Fitting a nanobody to a NUDIX hydrolase

The target, a NUDIX hydrolase from Propionibacteriales, poses a problem of mixed chemistry. Its site combines a helix with neighboring loops, and exposed hydrophobic side chains lie among charged ones. A binder has to cover the greasy parts while leaving the charges either partnered or in water. All structures and outcomes here are computed, so the verdicts reflect predictions rather than measured affinities.

Target sequence: MVTWDMFGGGESVGVLALTPERRVVCVRQFRPGPDRVVLNIPGGFVEPGETPEQAGVRELTEETGYVSDDLTHVATAMSASSTSRRHVVIARDAQPLGSQRLDEYEDCEPVVLDVAEVRAELRAGRMTGNELVYLALDHAHLL

Starting nanobody: QVQLQESGGGLVQAGGSLRLSCAASGNFERNFFIGWYRQAPGKEREFVAAIFLRPFELYADSVKGRFTISRDNAKNTVYLQMNSLKPEDTAVYYCASLTHKYWGQGTQVTVSS

Predicted structure:
Amino acid sequence: MVTWDMFGGGESVGVLALTPERRVVCVRQFRPGPDRVVLNIPGGFVEPGETPEQAGVRELTEETGYVSDDLTHVATAMSASSTSRRHVVIARDAQPLGSQRLDEYEDCEPVVLDVAEVRAELRAGRMTGNELVYLALDHAHLL
Amino acid sequence: QVQLQESGGGLVQAGGSLRLSCAASGNFERNFFIGWYRQAPGKEREFVAAIFLRPFELYADSVKGRFTISRDNAKNTVYLQMNSLKPEDTAVYYCASLTHKYWGQGTQVTVSS
Repeated sequence: MVTWDMFGGGESVGVLALTPERRVVCVRQFRPGPDRVVLNIPGGFVEPGETPEQAGVRELTEETGYVSDDLTHVATAMSASSTSRRHVVIARDAQPLGSQRLDEYEDCEPVVLDVAEVRAELRAGRMTGNELVYLALDHAHLL
Repeated sequence: QVQLQESGGGLVQAGGSLRLSCAASGNFERNFFIGWYRQAPGKEREFVAAIFLRPFELYADSVKGRFTISRDNAKNTVYLQMNSLKPEDTAVYYCASLTHKYWGQGTQVTVSS
């Protein structure tokens, strides 16, 4: 029996984080298998009691060590199932908290790319979460 | 406008404890997050700890297990409980917004051998 929680309001967030120089803070993730390095924007599940912006800054910081206090929830994409909502947040003036790595258990490496580089990675099919990244770039007027 | 004010610094012997407070006032946005930074003489300012909406807290590696950050929303106050203090923890401690837009004036912590 599938529990009804599998069909209730699961929520996630993806964050387009822009530095003051208008570069994009991305994560490089390692997948099992040969030559599996993929790019994504920071993101994850929205926890109970969080807004998309709060989840966005938490996920951004956990995965990259960057922080922003200028976050805007700009869109929500629906999944093919009715249970998933994927929020898109733009974080502006993203800056590192400090020079130290903050979470030794994260499986991600931060990488900061120019917008042109992000668009090239999207076109090459090397970036996951591409629909959210395109929505974020559109809302940021960077396409 | 946001104002941040630290208190609770002082002189303590190694192995001792102090609790710092950061009282925040002004017009806060929902995304306003506070952290602690410190600066030892002749060194660059460094991140110590941050608190987001619960249950998310972050710590620099050098303080994990010894320092605990917490928040009292009713008082708009963030605390840094510092235990097992070491001479290398000697610094001016600042609370700040995590994007560094707002800073307190700092409170001196001195840990003697």

Residues are numbered sequentially along each chain, without an antibody numbering scheme. Every swap is in the binder, and each step is compared with the working design, the best so far.

Step 1. Binder Leu58, in CDR2, rests on Thr61 of the target's helix. Will the target be bound less tightly after changing leucine 58 to tyrosine? Prediction: yes, less tightly. No reliable binding arrangement emerges. The larger, hydroxyl-bearing ring may fit poorly where leucine sits.

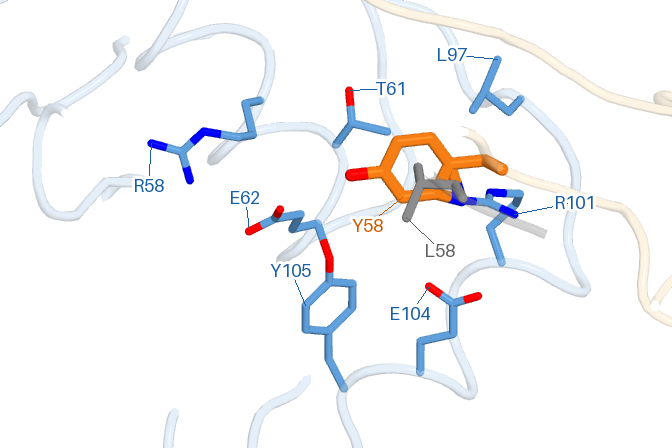
Leucine 58 to tyrosine near target Thr61, Glu62 and Leu97, with the old side chain gray, the new one orange and target residues blue. These views use one predicted model apiece and draw its polar contacts as dashes; a bond that most other predictions lack is treated as absent in the text.

Step 2. Binder Phe56, also in CDR2, lies against target Arg58 and Glu62. Were phenylalanine 56 changed to glutamate, how would the binder fare? Prediction: likely worse than the working design. Its placement becomes uncertain. Glutamate could pair with the arginine, but it gives up the ring's broad surface and may be repelled by Glu62.

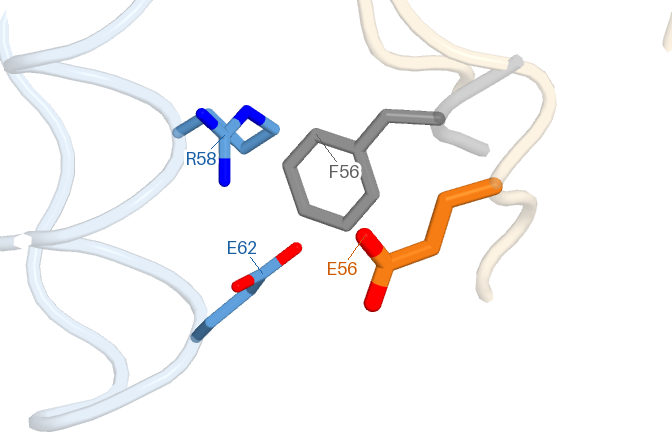
Phenylalanine 56 to glutamate beside target Arg58 and Glu62.

Step 3. Binder Phe52, in CDR2, covers target Val57 and Thr61. Thr99, in CDR3, touches target Val67, Ser68 and Asp69, hydrogen bonding to the last. Does binding survive phenylalanine 52 to glutamine plus threonine 99 to lysine intact? Prediction: no, it weakens. The complex is poorly defined. Lost hydrophobic cover or crowding by lysine could each be responsible.

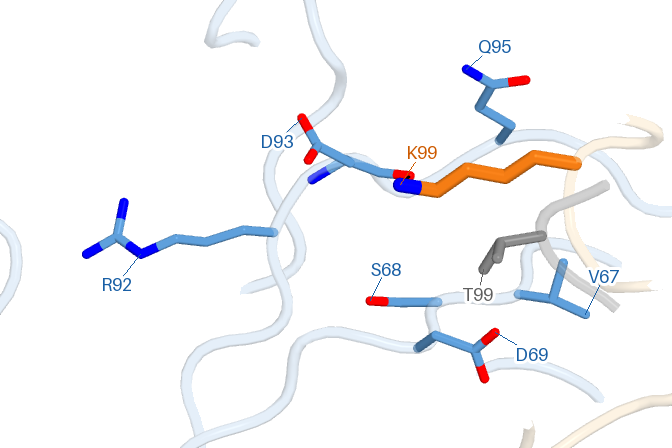
Threonine 99 to lysine near target Val67, Ser68 and Asp69.

Step 4. In CDR1, Arg30 grazes target Thr51 and Phe33 meets target Val57, while binder Phe52 and Leu58 lie on the same helix. Is a variant with arginine 30 to tyrosine, phenylalanine 33 to leucine, phenylalanine 52 to threonine and leucine 58 to tyrosine a stronger binder? Prediction: no, weaker. It finds no dependable position. Tyr58 already fared poorly alone, so little can be inferred about the others.

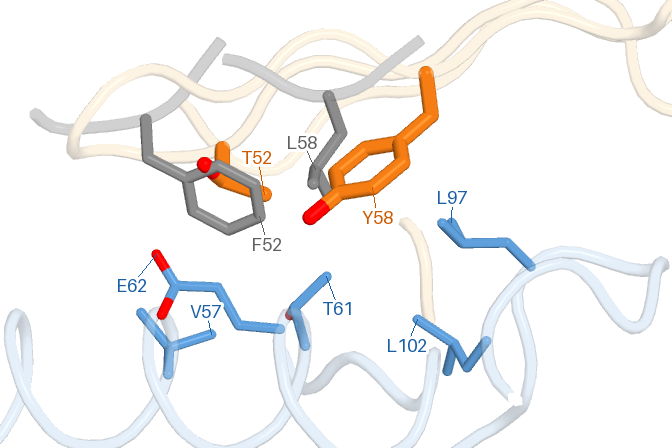
Leucine 58 to tyrosine and phenylalanine 52 to threonine near target Val57, Thr61 and Leu97.

Step 5. Binder His100, in CDR3, only brushes target Pro96 and Leu97. Is histidine 100 to arginine a neutral change for binding? Prediction: no, it is beneficial, and Arg100 joins the working design. It hydrogen bonds to target Gln95 and the backbone of Pro96 and Leu97, probably thanks to its longer reach and multiple donors. Binder Phe56 also replaces Phe52 on target Thr61.

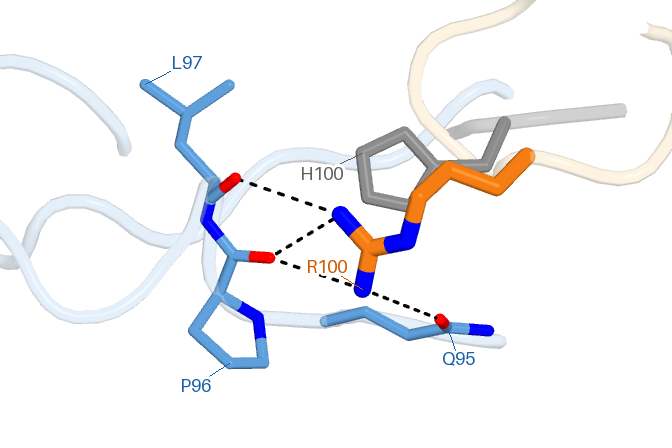
Histidine 100 to arginine beside target Gln95, Pro96 and Leu97.

Step 6. Binder Arg30 now forms a salt bridge with target Glu53, and Leu58 still meets target Thr61. In CDR3, Ser97 skims target Asp69 and Thr99 hydrogen bonds to it. How do arginine 30 to tyrosine, leucine 58 to tyrosine, serine 97 to glutamate and threonine 99 to valine together change affinity? Prediction: they probably lower it greatly. No credible complex results. Besides repeating Tyr58, the set removes a positive charge and a hydroxyl from acidic partners and adds an acid near Asp69.

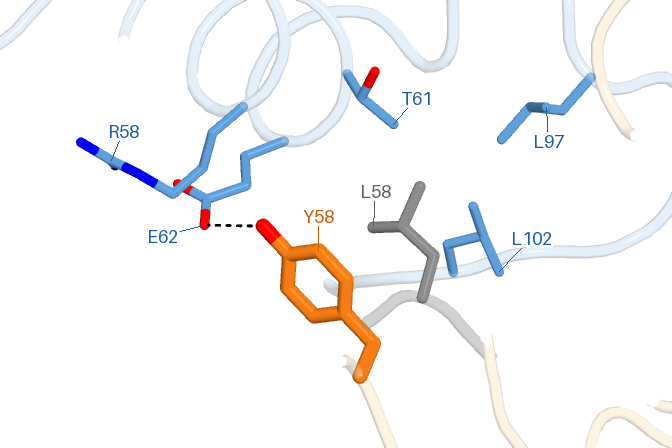
Leucine 58 to tyrosine near target Thr61, Leu97 and Leu102.

Step 7. Binder Phe56 spans target Arg58, Thr61 and Glu62, with Leu58 also on Thr61. Will the target be bound less tightly after phenylalanine 56 to alanine and leucine 58 to arginine? Prediction: yes, much less tightly. The model cannot place the binder with confidence, plausibly because two hydrophobic contacts with the helix go at once.

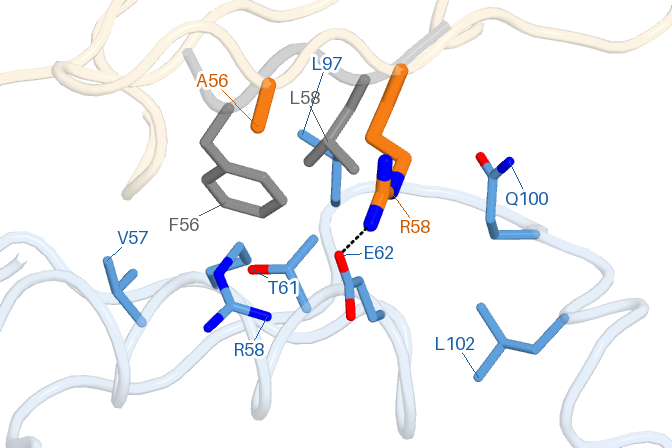
Leucine 58 to arginine and phenylalanine 56 to alanine near target Arg58, Thr61 and Glu62.

Step 8. In CDR1, Asn31 touches target Glu53 and hydrogen bonds to the backbone of Leu71, while Phe33 contacts target Val57 and Asp69. In CDR2, Leu53 hardly reaches target Gln54 and Pro55 has no steady partner. How would the binder fare with asparagine 31 to phenylalanine, phenylalanine 33 to valine, leucine 53 to threonine and proline 55 to arginine? Prediction: likely far better, and all four carry forward. Phe31 lies on target Glu53, Gln54 and Leu71, and Val33 keeps the Val57 contact. Thr53 hydrogen bonds to target Glu50, and Arg55 forms a salt bridge with target Glu47, though Arg30 loses its own. Partnering that acidic loop may help, but no single swap can be credited.

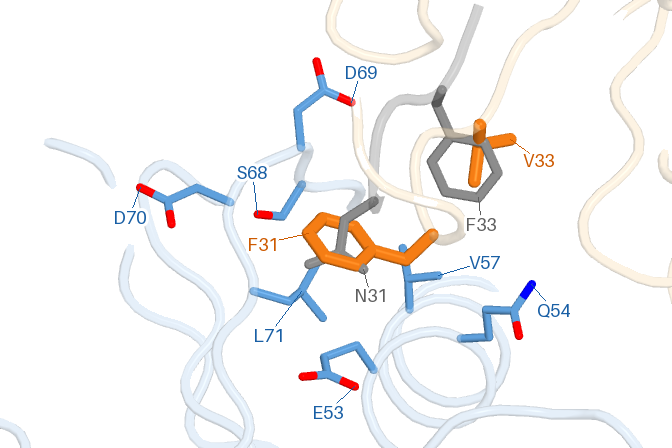
Asparagine 31 to phenylalanine and phenylalanine 33 to valine near target Glu53, Gln54, Val57 and Leu71.

Step 9. Binder Phe31 holds those new contacts, Ser97 and Thr99 flank target Asp69, and Arg100 now only grazes the target's Gln95 loop. Does binding survive phenylalanine 31 to tryptophan, serine 97 to proline, threonine 99 to methionine and arginine 100 to lysine intact? Prediction: no, it weakens sharply. The binding geometry is unresolved. Proline might distort CDR3, or the larger side chains might crowd the interface.

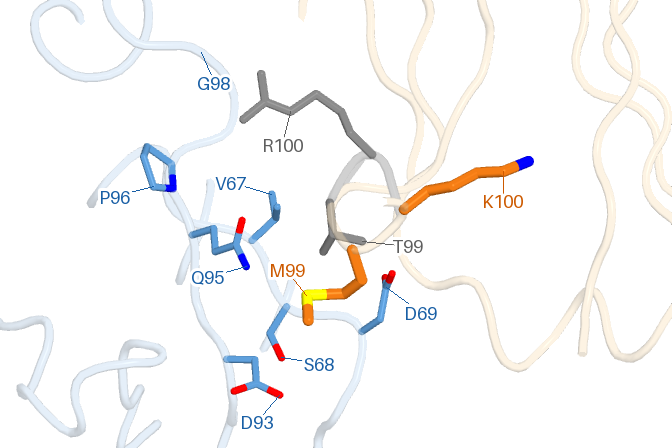
Threonine 99 to methionine and arginine 100 to lysine near target Asp69, Gln95 and Pro96.

Step 10. Binder Phe31 still touches target Glu53, Gln54 and Leu71. Phe32 leans on target Asp69, which Tyr102 just reaches, and Phe52 covers target Val57, Arg58 and Thr61. Is a variant with phenylalanine 31 to leucine, phenylalanine 32 to histidine, phenylalanine 52 to tyrosine and tyrosine 102 to phenylalanine a stronger binder? Prediction: no, far weaker. No trustworthy arrangement appears, and the contacts do not single out a cause.

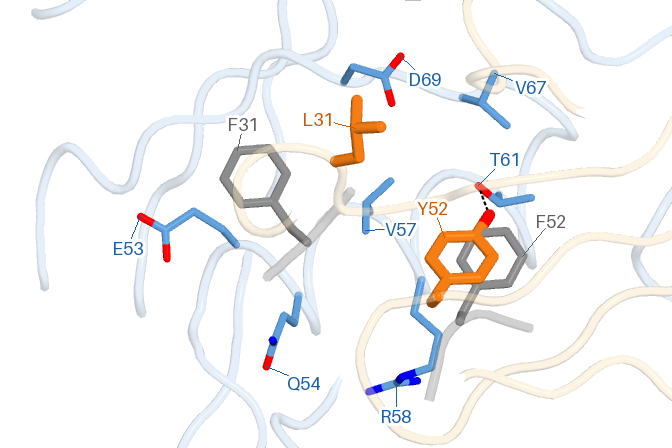
Phenylalanine 52 to tyrosine and phenylalanine 31 to leucine near target Glu53, Val57, Arg58 and Thr61.

Step 11. Binder Phe31 keeps the same partners, and Thr99 sits against target Val67, Ser68 and Asp69, hydrogen bonding to Asp69. Is phenylalanine 31 to lysine with threonine 99 to alanine neutral for binding? Prediction: no, it is beneficial, and both are kept. Lys31 makes no steady contact. Ala99 retains threonine's neighbors and bonds to Asp69 through its backbone, while binder Ser97 gains a bond there too. Binder Arg54 takes over from Arg55 at target Glu47. A small residue may let CDR3 settle around Asp69, although neither swap is tested alone.

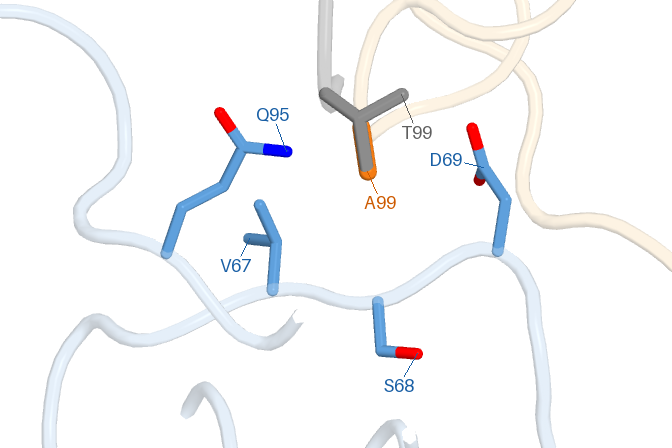
Threonine 99 to alanine beside target Val67, Ser68 and Asp69.

Step 12. Binder Leu58 now packs against target Leu102. How does leucine 58 to glycine change affinity? Prediction: it probably lowers it greatly. Glycine scarcely reaches Leu102, and binder Phe56 loses target Thr61. Leucine seems both to supply a hydrophobic contact and to support its neighbor.

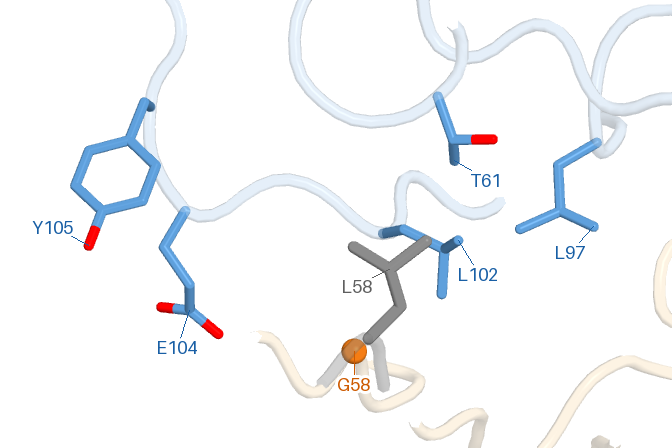
Leucine 58 to glycine near target Thr61, Leu97 and Leu102.

Step 13. Starting again from binder Leu58 on target Leu102, will the target be bound less tightly after leucine 58 to glutamate? Prediction: yes, much less tightly. The same two contacts fade. Restoring bulk appears insufficient when the side chain brings a charge to a hydrophobic partner.

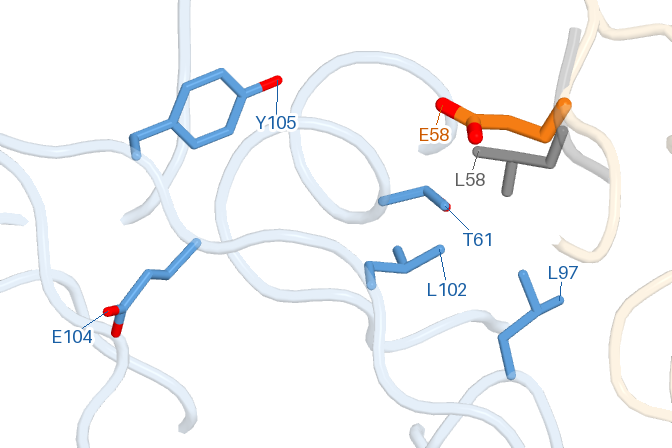
Leucine 58 to glutamate near target Leu97, Leu102 and Glu104.

Step 14. Binder Phe32 rests on target Asp69, and Phe52 on target Val57, Arg58 and Thr61. How would the binder fare with phenylalanine 32 to tyrosine and phenylalanine 52 to isoleucine? Prediction: likely worse. Tyr32 keeps its contact, but Ile52 and binder Val33 both miss Val57, and some loop packing is lost elsewhere. Uncovering Val57 is a plausible cause, though Tyr32 may contribute.

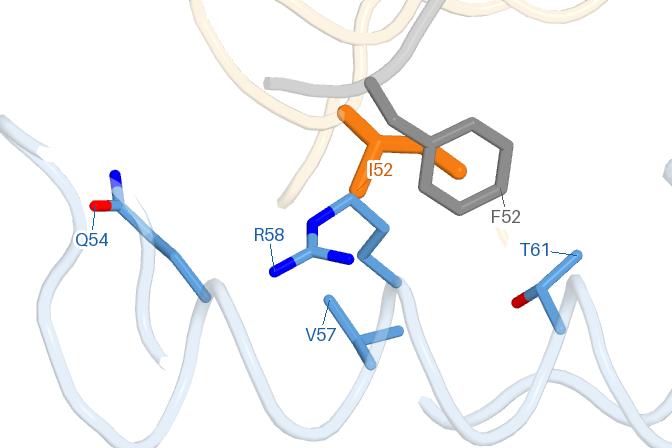
Phenylalanine 52 to isoleucine near target Val57, Arg58 and Thr61.

Step 15. Binder Lys101, in CDR3, lies against target Asp69 and hydrogen bonds to it through the backbone. Does binding survive lysine 101 to glycine intact? Prediction: no, it weakens sharply. The binder has no well-defined position. Glycine could still make that bond, so lost packing, lost positive charge or a floppier loop are likelier explanations.

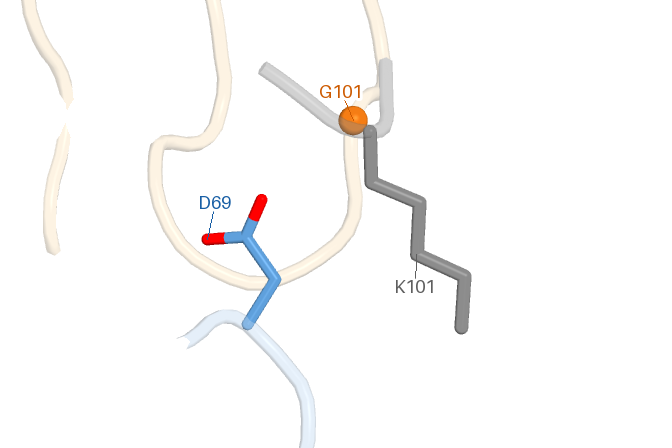
Lysine 101 to glycine near target Asp69, with the variant laid onto the earlier design's pose.

Step 16. Binder Arg54, in CDR2, forms a salt bridge with target Glu47 but also presses against the positively charged target Arg58. Is the arginine 54 to asparagine variant a stronger binder? Prediction: no, about equivalent, so arginine stays. Asn54 touches both residues and hydrogen bonds to Glu47. Relief from repulsion may offset the lost salt bridge and some lost packing.

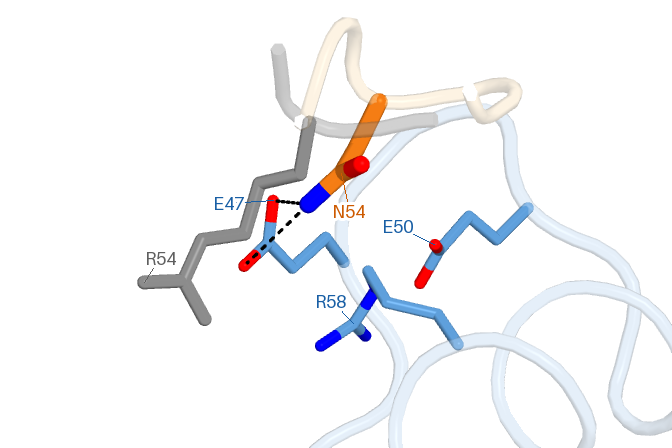
Arginine 54 to asparagine near target Glu47, Glu50 and Arg58.

The best design is the one from step 11, predicted to bind far better than the start, with a confidently modelled interface. It carries Lys31, Val33, Thr53, Arg55, Ala99 and Arg100.

Final sequence: QVQLQESGGGLVQAGGSLRLSCAASGNFERKFVIGWYRQAPGKEREFVAAIFTRRFELYADSVKGRFTISRDNAKNTVYLQMNSLKPEDTAVYYCASLARKYWGQGTQVTVSS

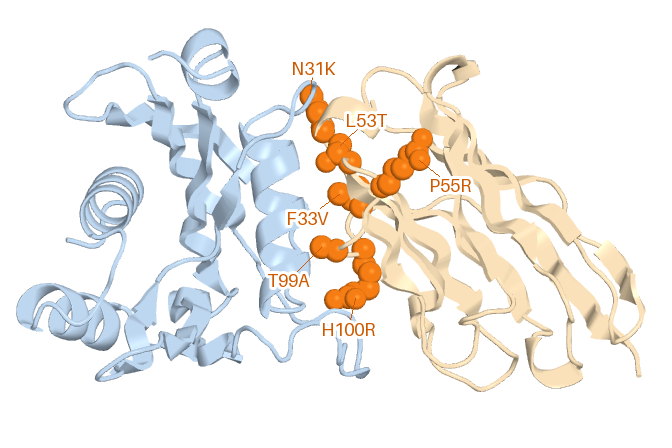
The whole final complex, with the target pale blue, the binder pale orange and side chains that differ from the start as orange spheres.

For this target, the predictions favor hydrophobic cover over the helix at Val57, Arg58 and Thr61, supplied by binder Val33, Phe52 and Phe56. They favor leucine at binder position 58, facing target Leu102, with framework Phe47 on target Leu97.

Target Asp69 is the polar hub, bonded by binder Ser97 and the backbone of residues 98 to 101. The favored CDR3 has a small side chain at 99, arginine at 100 reaching target Gln95, and lysine at 101. At the rim, binder Thr53 partners target Glu50, either arginine or asparagine at 54 serves target Glu47, and framework Lys64 pairs with target Glu104.

The predictions argue against glutamate at binder position 56, tyrosine, glycine or glutamate at 58, and glycine at 101. Replacing Phe52 or lengthening the side chain at 99 also looks unfavorable, though that evidence comes only from combined swaps.